Minibinder design against bacterial ribonuclease H

This site on bacterial ribonuclease H posed a problem of mixed chemistry. Nonpolar side chains lay among charged ones and stretches of exposed backbone, so a binder had to cover greasy patches without stranding polar groups. The structures were computed models, and every effect on binding is a prediction drawn from them, not a measurement.

Target sequence: MRFEAYCDGACSGNPGPGAAACVLLAYEGNTLIKEKELVSPVEPKSTNQRQELIGAIMILESLTRPGIDIIIYSDSKYVIDGITSWVKGWKRNNWVNSQKQPVANKELWVRLDELASQHKIEWRWVKGHAGNEYNERCDRLAVKAIEDFRR

Starting binder sequence: DRRRRRSEDELASELYLRQARAFMELLREAAARSASSGSSGISREDQERILREMRRRFGEEFGRFEEAFRRNLDLAASQPAYYEPVDL

Predicted complex (target, then binder):
Amino acid sequence: MRFEAYCDGACSGNPGPGAAACVLLAYEGNTLIKEKELVSPVEPKSTNQRQELIGAIMILESLTRPGIDIIIYSDSKYVIDGITSWVKGWKRNNWVNSQKQPVANKELWVRLDELASQHKIEWRWVKGHAGNEYNERCDRLAVKAIEDFRR
Amino acid sequence: DRRRRRSEDELASELYLRQARAFMELLREAAARSASSGSSGISREDQERILREMRRRFGEEFGRFEEAFRRNLDLAASQPAYYEPVDL
Repeated sequence: MRFEAYCDGACSGNPGPGAAACVLLAYEGNTLIKEKELVSPVEPKSTNQRQELIGAIMILESLTRPGIDIIIYSDSKYVIDGITSWVKGWKRNNWVNSQKQPVANKELWVRLDELASQHKIEWRWVKGHAGNEYNERCDRLAVKAIEDFRR
Repeated sequence: DRRRRRSEDELASELYLRQARAFMELLREAAARSASSGSSGISREDQERILREMRRRFGEEFGRFEEAFRRNLDLAASQPAYYEPVDL
């Protein structure tokens, strides 16, 4: 069994209410056998980058065992470039950036890196708003959660 | 002072994150109870238990976000599948 997942975050304002959503897919061969949607609690004062990270974290926190083989898709170059490249340097420098300031969203990056080390993950970037059904579903779920929260 | 403002925002973000994790743990427990009993949705008793436990764990800090978690609980009660962890 292999897994694929999509995540996206949304935020109404910067800062403002934000939420993340993901879709998890389980396959046997080419056959989709299980599909699950998750939506995070709405955070009243958040940012887009924060929710993009929370979406990826939520995927990995939902996995019940280590060593899962999974492809994770995100339309966030921030998330993709961070987890595949920048985190290595940040860890060597005790999470301080080139301007000698703490890395923004450090606590989320530390958690994502810790979770990611427990699994076999292939990270793939997808172009947002370009017709990818699962990416667009994550966006709609996050936006809907924010809208329902405001009501 | 921008430096002080960032520190306050970072503290608020960390505080919310800790509470959101606890909230999700309690939702998972409530969802398991609901599934075990064959009930649809999260019972009012479990909803009140979640809020009581959040107040117990976080005290005055929960007060800062209590309205937000009440609204999230209303959403979760009507759509529990969205807030349940995946069991795989």

The 88-residue binder met the target with helix 1, helix 3 and its C-terminal loop. Each variant was built on the best design so far, the incumbent, and compared with it.

1. Arg71Ser shortened a helix 3 residue that lay against the target's Phe149. Introducing it gave no appreciable shift in predicted binding, and the incumbent stayed. Serine still reached Phe149, suggesting that arginine's length and charge added little.

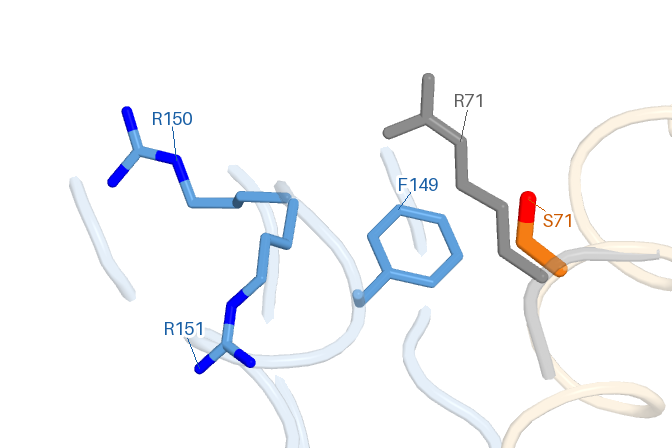
Arg71Ser near the target's Phe149, Arg150 and Arg151, with the old side chain gray, the new one orange and target residues blue. These views use one predicted model apiece and draw its polar contacts as dashes; the description keeps to bonds found in a majority of the models.

2. Asn72Val replaced a helix 3 residue that touched the target's Pro41, Val42 and Phe149 and hydrogen-bonded to the Val42 backbone. With valine present, the modelled hold on the target loosened sharply. Valine touched only Pro41, the binder shifted, and its Tyr16 also lost a hydrogen bond to Val42. Asparagine's amide probably anchored the pose.

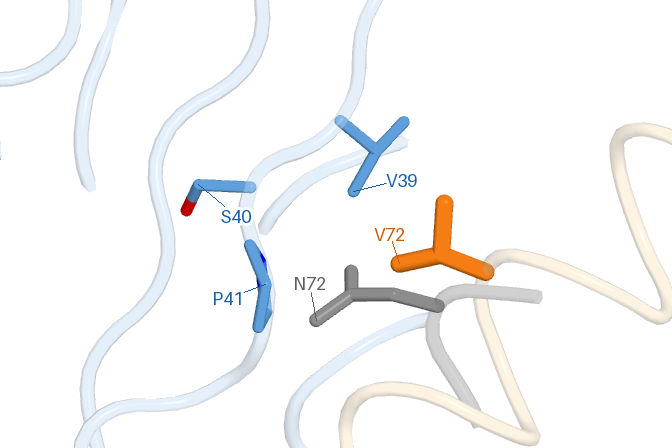
Asn72Val near the target's Val39, Ser40 and Pro41, with the old binder laid onto the new pose.

3. Ala68Asn enlarged a helix 3 residue resting against the target's Pro44 and Phe149. This form was predicted to bind worse than the incumbent. Both contacts survived, but the binder's Ala81 lost its backbone hydrogen bond to the target's Lys36. A larger, polar group may have fitted poorly beside those nonpolar rings.

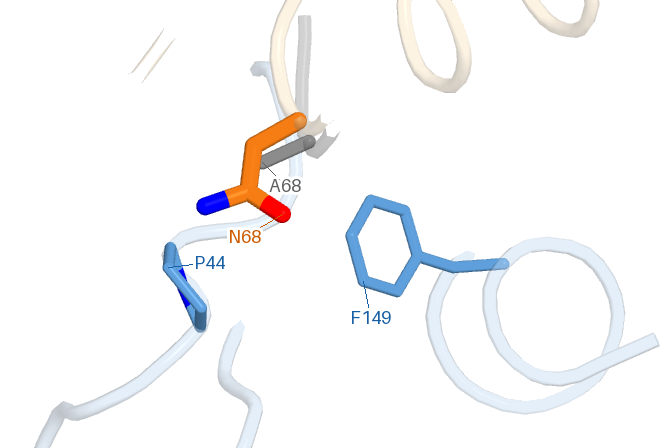
Ala68Asn beside the target's Pro44 and Phe149.

4. Asn72Arg put a long, charged side chain in place of the amide bonded to the target's Val42 backbone. Predicted affinity worsened greatly. The model could not place the binder reliably, so new contacts could not be assigned. Arginine was plausibly too long to take over asparagine's role.

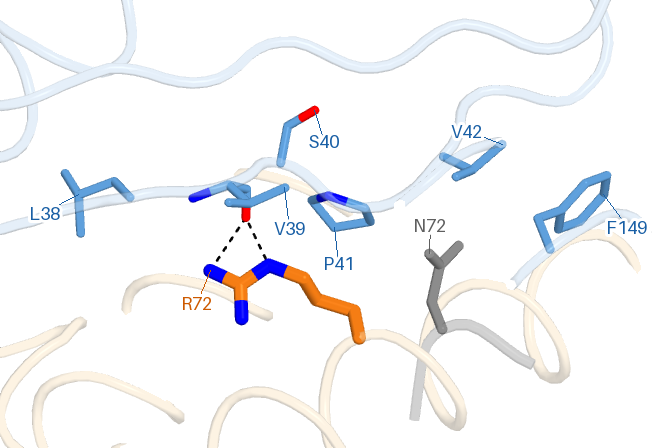
Asn72Arg with the target's Leu38 through Val42 and Phe149.

5. Leu75Ile changed a helix 3 residue lying against the target's Asp148 and Phe149. When it was introduced, predicted binding improved, and the variant became the incumbent. Isoleucine touched the same residues, so the contacts did not explain the gain. Branching closer to the backbone may have given a snugger fit.

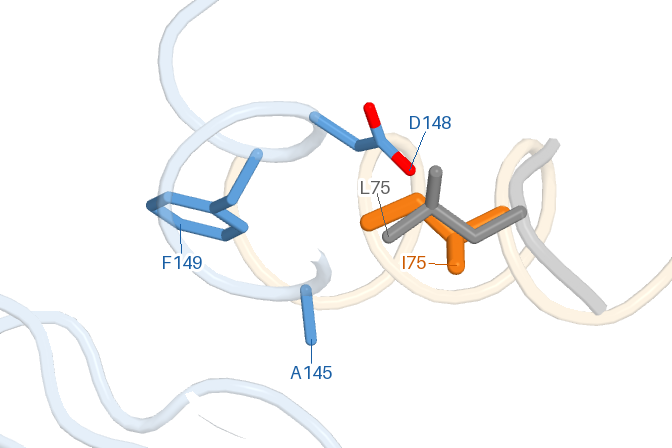
Leu75Ile near the target's Ala145, Asp148 and Phe149.

6. Glu84Asp shortened a residue in the C-terminal loop that formed a salt bridge with the target's Lys36. The result was a decline in predicted binding. The bridge persisted, but the binder's Ala81 lost its hydrogen bond to Lys36 and its Val86 left the target's Ser62. Bridging with a shorter side chain may have pulled the loop out of place.

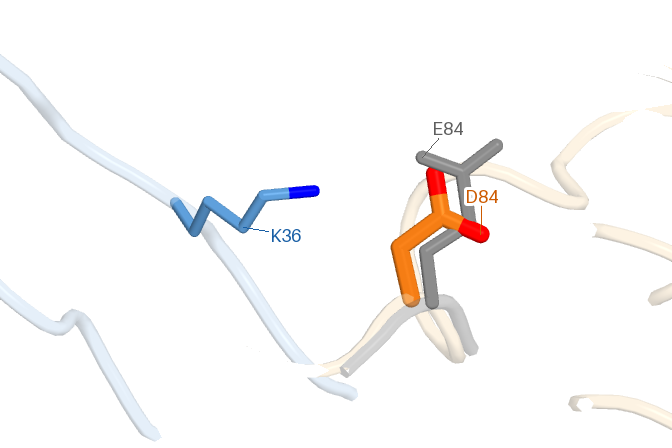
Glu84Asp beside the target's Lys36.

7. Ala68Trp placed a bulky aromatic group where alanine met the target's Pro44 and Phe149. With it, the binder's computed hold loosened. Tryptophan kept Pro44 but lost Phe149, although the binder's Ser13 gained a hydrogen bond to the target's Arg50. Since asparagine had also fared worse, limited room seemed the likeliest cause.

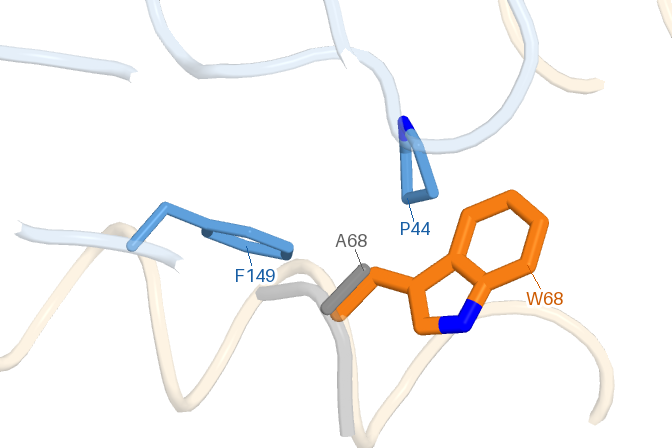
Ala68Trp beside the target's Pro44 and Phe149.

8. Arg21His replaced a helix 1 residue whose positive charge sat near the target's Arg111. In the prediction, this form performed on a par with the incumbent and was not kept. Histidine touched Arg111 and hydrogen-bonded to the target's Glu61. Easing the repulsion may have been offset by losing a charge that could pair with Glu61.

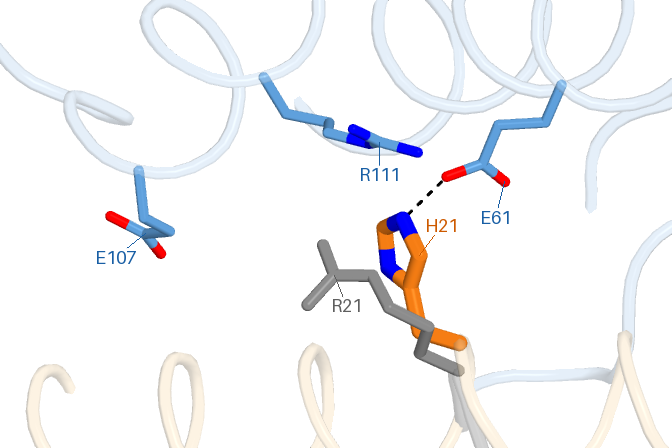
Arg21His among the target's Glu61, Glu107 and Arg111.

9. Arg18Gln neutralized a helix 1 residue that only grazed the target's Glu107. Predicted affinity was essentially maintained, and the incumbent stood. Glutamine made no lasting contact, consistent with a position too peripheral to matter much.

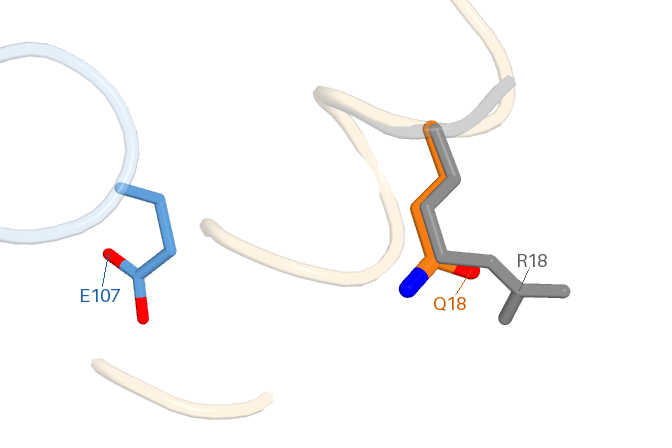
Arg18Gln near the target's Glu107.

10. Ala68Phe and Val86His came together. Alanine had touched the target's Pro44 and Phe149, while valine, in the loop, lay against the target's Leu24 and Ser62 and shared a backbone hydrogen bond with Ser62. With both introduced, predicted binding declined steeply. Phenylalanine kept alanine's partners, whereas histidine traded valine's for a hydrogen bond to the target's Lys36. Crowding at 68 or lost packing at 86 could have been responsible, but neither edit was tested alone.

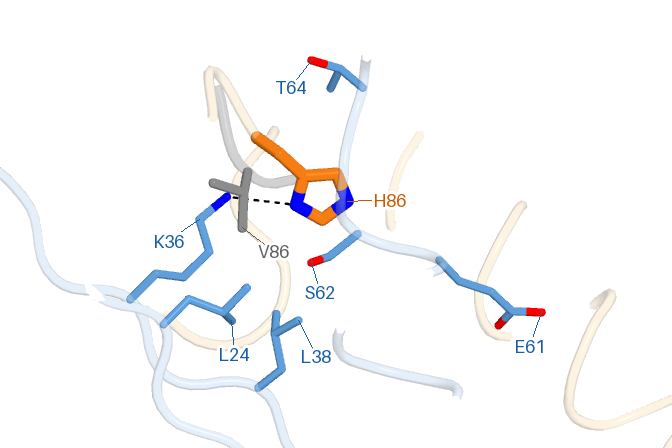
Val86His among the target's Leu24, Lys36, Leu38 and Ser62.

11. Tyr83Thr removed a loop aromatic that brushed the target's Leu38, Val39 and Ser40. The edit brought a decline in predicted binding. Threonine had no persistent partner, and despite new hydrogen bonds elsewhere, the binder's Ala81 and Tyr82 lost contacts with the target's Lys36 and Glu37, respectively. Tyrosine may have helped hold the loop in shape.

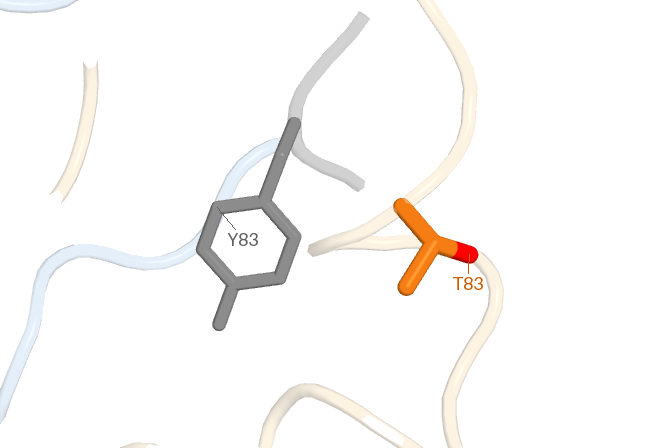
Tyr83Thr with the old binder laid onto the new pose and no target residue near enough to draw.

12. Leu88Met changed the binder's last residue, which rested on the target's Phe3 and Ile68. With methionine present, the predicted hold stayed much the same, and the edit was not kept. Methionine touched the target's Phe3, Leu24 and Leu63, and its backbone hydrogen-bonded to Arg65. Either nonpolar side chain apparently served this patch.

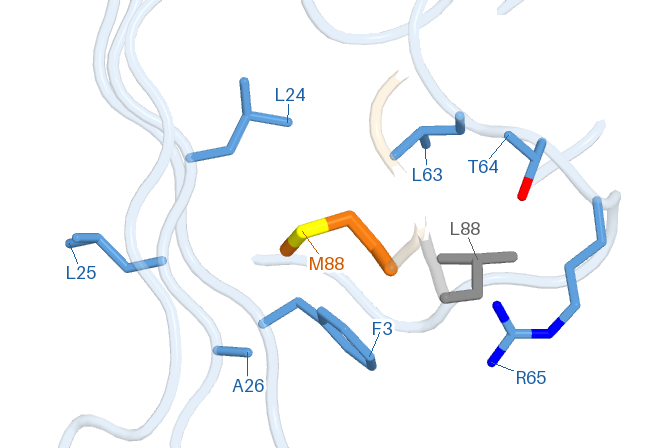
Leu88Met near the target's Phe3, Leu24, Leu63 and Arg65.

13. Glu84Gly removed the loop side chain that bridged to the target's Lys36. This form was predicted to outperform the incumbent and replaced it. Glycine only skimmed Lys36 and Leu38, but the binder's Tyr82 gained a backbone hydrogen bond with the target's Val39, Tyr83 settled against Val39, and Leu88 reached the target's Leu24. Glycine's flexibility probably let the loop seat better. As with aspartate, loop placement seemed to outweigh the salt bridge.

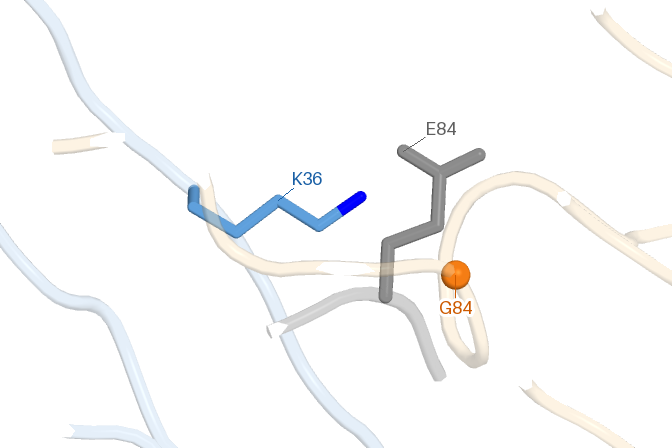
Glu84Gly beside the target's Lys36.

14. Tyr16Trp and Tyr82Leu came together. Tyr16, in helix 1, had touched the target's Glu43 and Pro44 and hydrogen-bonded to the Val42 backbone. Tyr82 had touched the target's Glu37, Val39 and Leu141 and paired with the Val39 backbone. Predicted affinity improved, and both edits entered the incumbent. Tryptophan gave up the hydrogen bond but covered Pro41 through Pro44, while leucine kept the contacts of Tyr82. The binder's Leu17 and Met24 also gained contacts with the target's Glu107 and Met58, respectively. Broader packing may have helped, though neither edit could be credited alone.

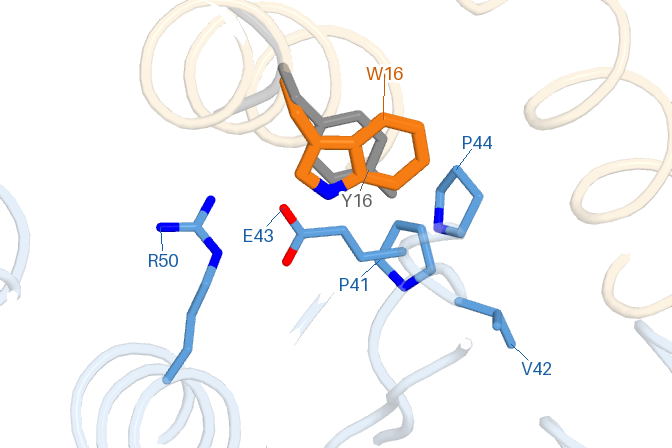
Tyr16Trp near the target's Pro41 through Pro44 and Arg50.

15. Ser13Ala and Ser78Arg were paired. Ser13, in helix 1, had a backbone hydrogen bond to the target's Arg50, while Ser78, in helix 3, had no regular partner. When both were introduced, predicted binding held about steady, and neither was kept. Alanine made only glancing contact with the target's Glu43 and Arg50, and arginine found no stable partner. Both positions appeared marginal.

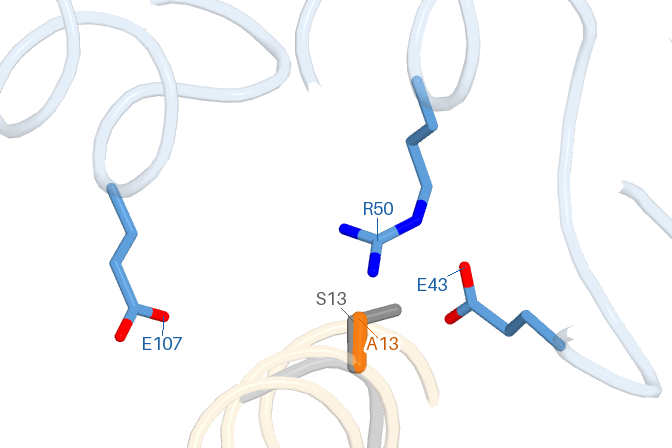
Ser13Ala near the target's Glu43, Arg50 and Glu107, in the variant also carrying Ser78Arg.

16. Ser13Ala alone removed the hydroxyl from the residue whose backbone bonded to the target's Arg50. It produced no clear shift in predicted binding, leaving the incumbent in place. This time the bond remained, as a backbone interaction could without a hydroxyl. The comparison suggested that Ser78Arg had also done little.

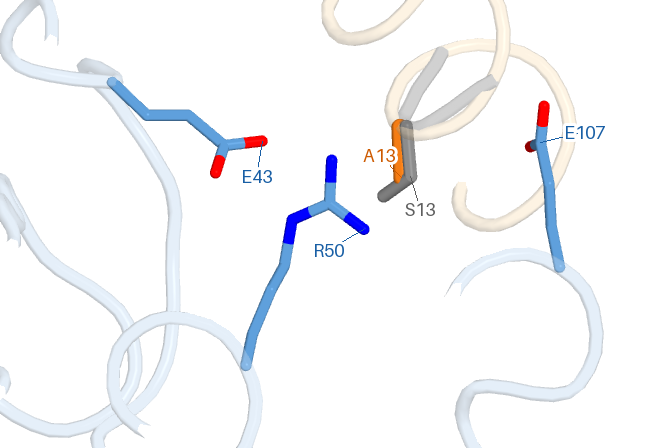
Ser13Ala alone, near the target's Glu43, Arg50 and Glu107.

17. Asn72Tyr put an aromatic ring where asparagine touched the target's Pro41, Val42 and Phe149 and bonded to the Val42 backbone. With tyrosine present, the modelled hold loosened greatly. Tyrosine lay along Val39 through Pro41 and bonded to the Val39 backbone instead, while the binder's Ala68 and Ile75 lost the target's Pro44 and Phe149, respectively. Like valine and arginine, it apparently could not reproduce asparagine's compact fit and hydrogen bond.

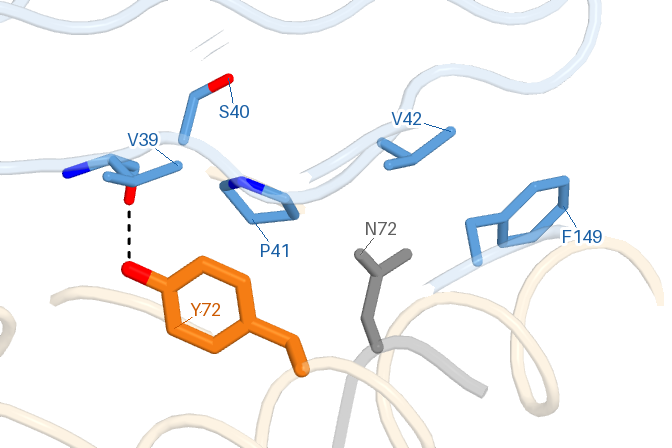
Asn72Tyr near the target's Val39 through Val42 and Phe149.

The best design was variant 14, carrying Tyr16Trp, Leu75Ile, Tyr82Leu and Glu84Gly. It had a confidently modelled interface and was predicted to bind far better than the start.

Final binder sequence: DRRRRRSEDELASELWLRQARAFMELLREAAARSASSGSSGISREDQERILREMRRRFGEEFGRFEEAFRRNLDIAASQPALYGPVDL

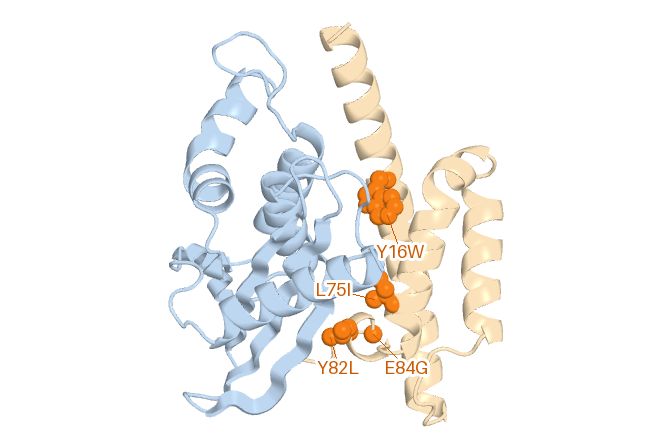
The final complex, with the target pale blue, the binder pale orange and side chains differing from the start as orange spheres.

The predictions favored a binder that covered the target's Pro41 through Pro44 and Phe149 closely. The binder's Asn72 was the most sensitive position tested, pairing a compact amide with the Val42 backbone. Around it, they favored small alanine at 68, isoleucine at 75 and a broad aromatic at 16, although tryptophan was tested only alongside Leu82. In the binder's loop, they favored glycine at 84, tyrosine at 83 and nonpolar side chains at 82, 88 and, less certainly, 86. Positions 13, 18, 21, 71 and 78 tolerated the edits tried. The models argued against replacing Asn72, enlarging Ala68, or preserving a salt bridge to the target's Lys36 at the expense of the loop's fit.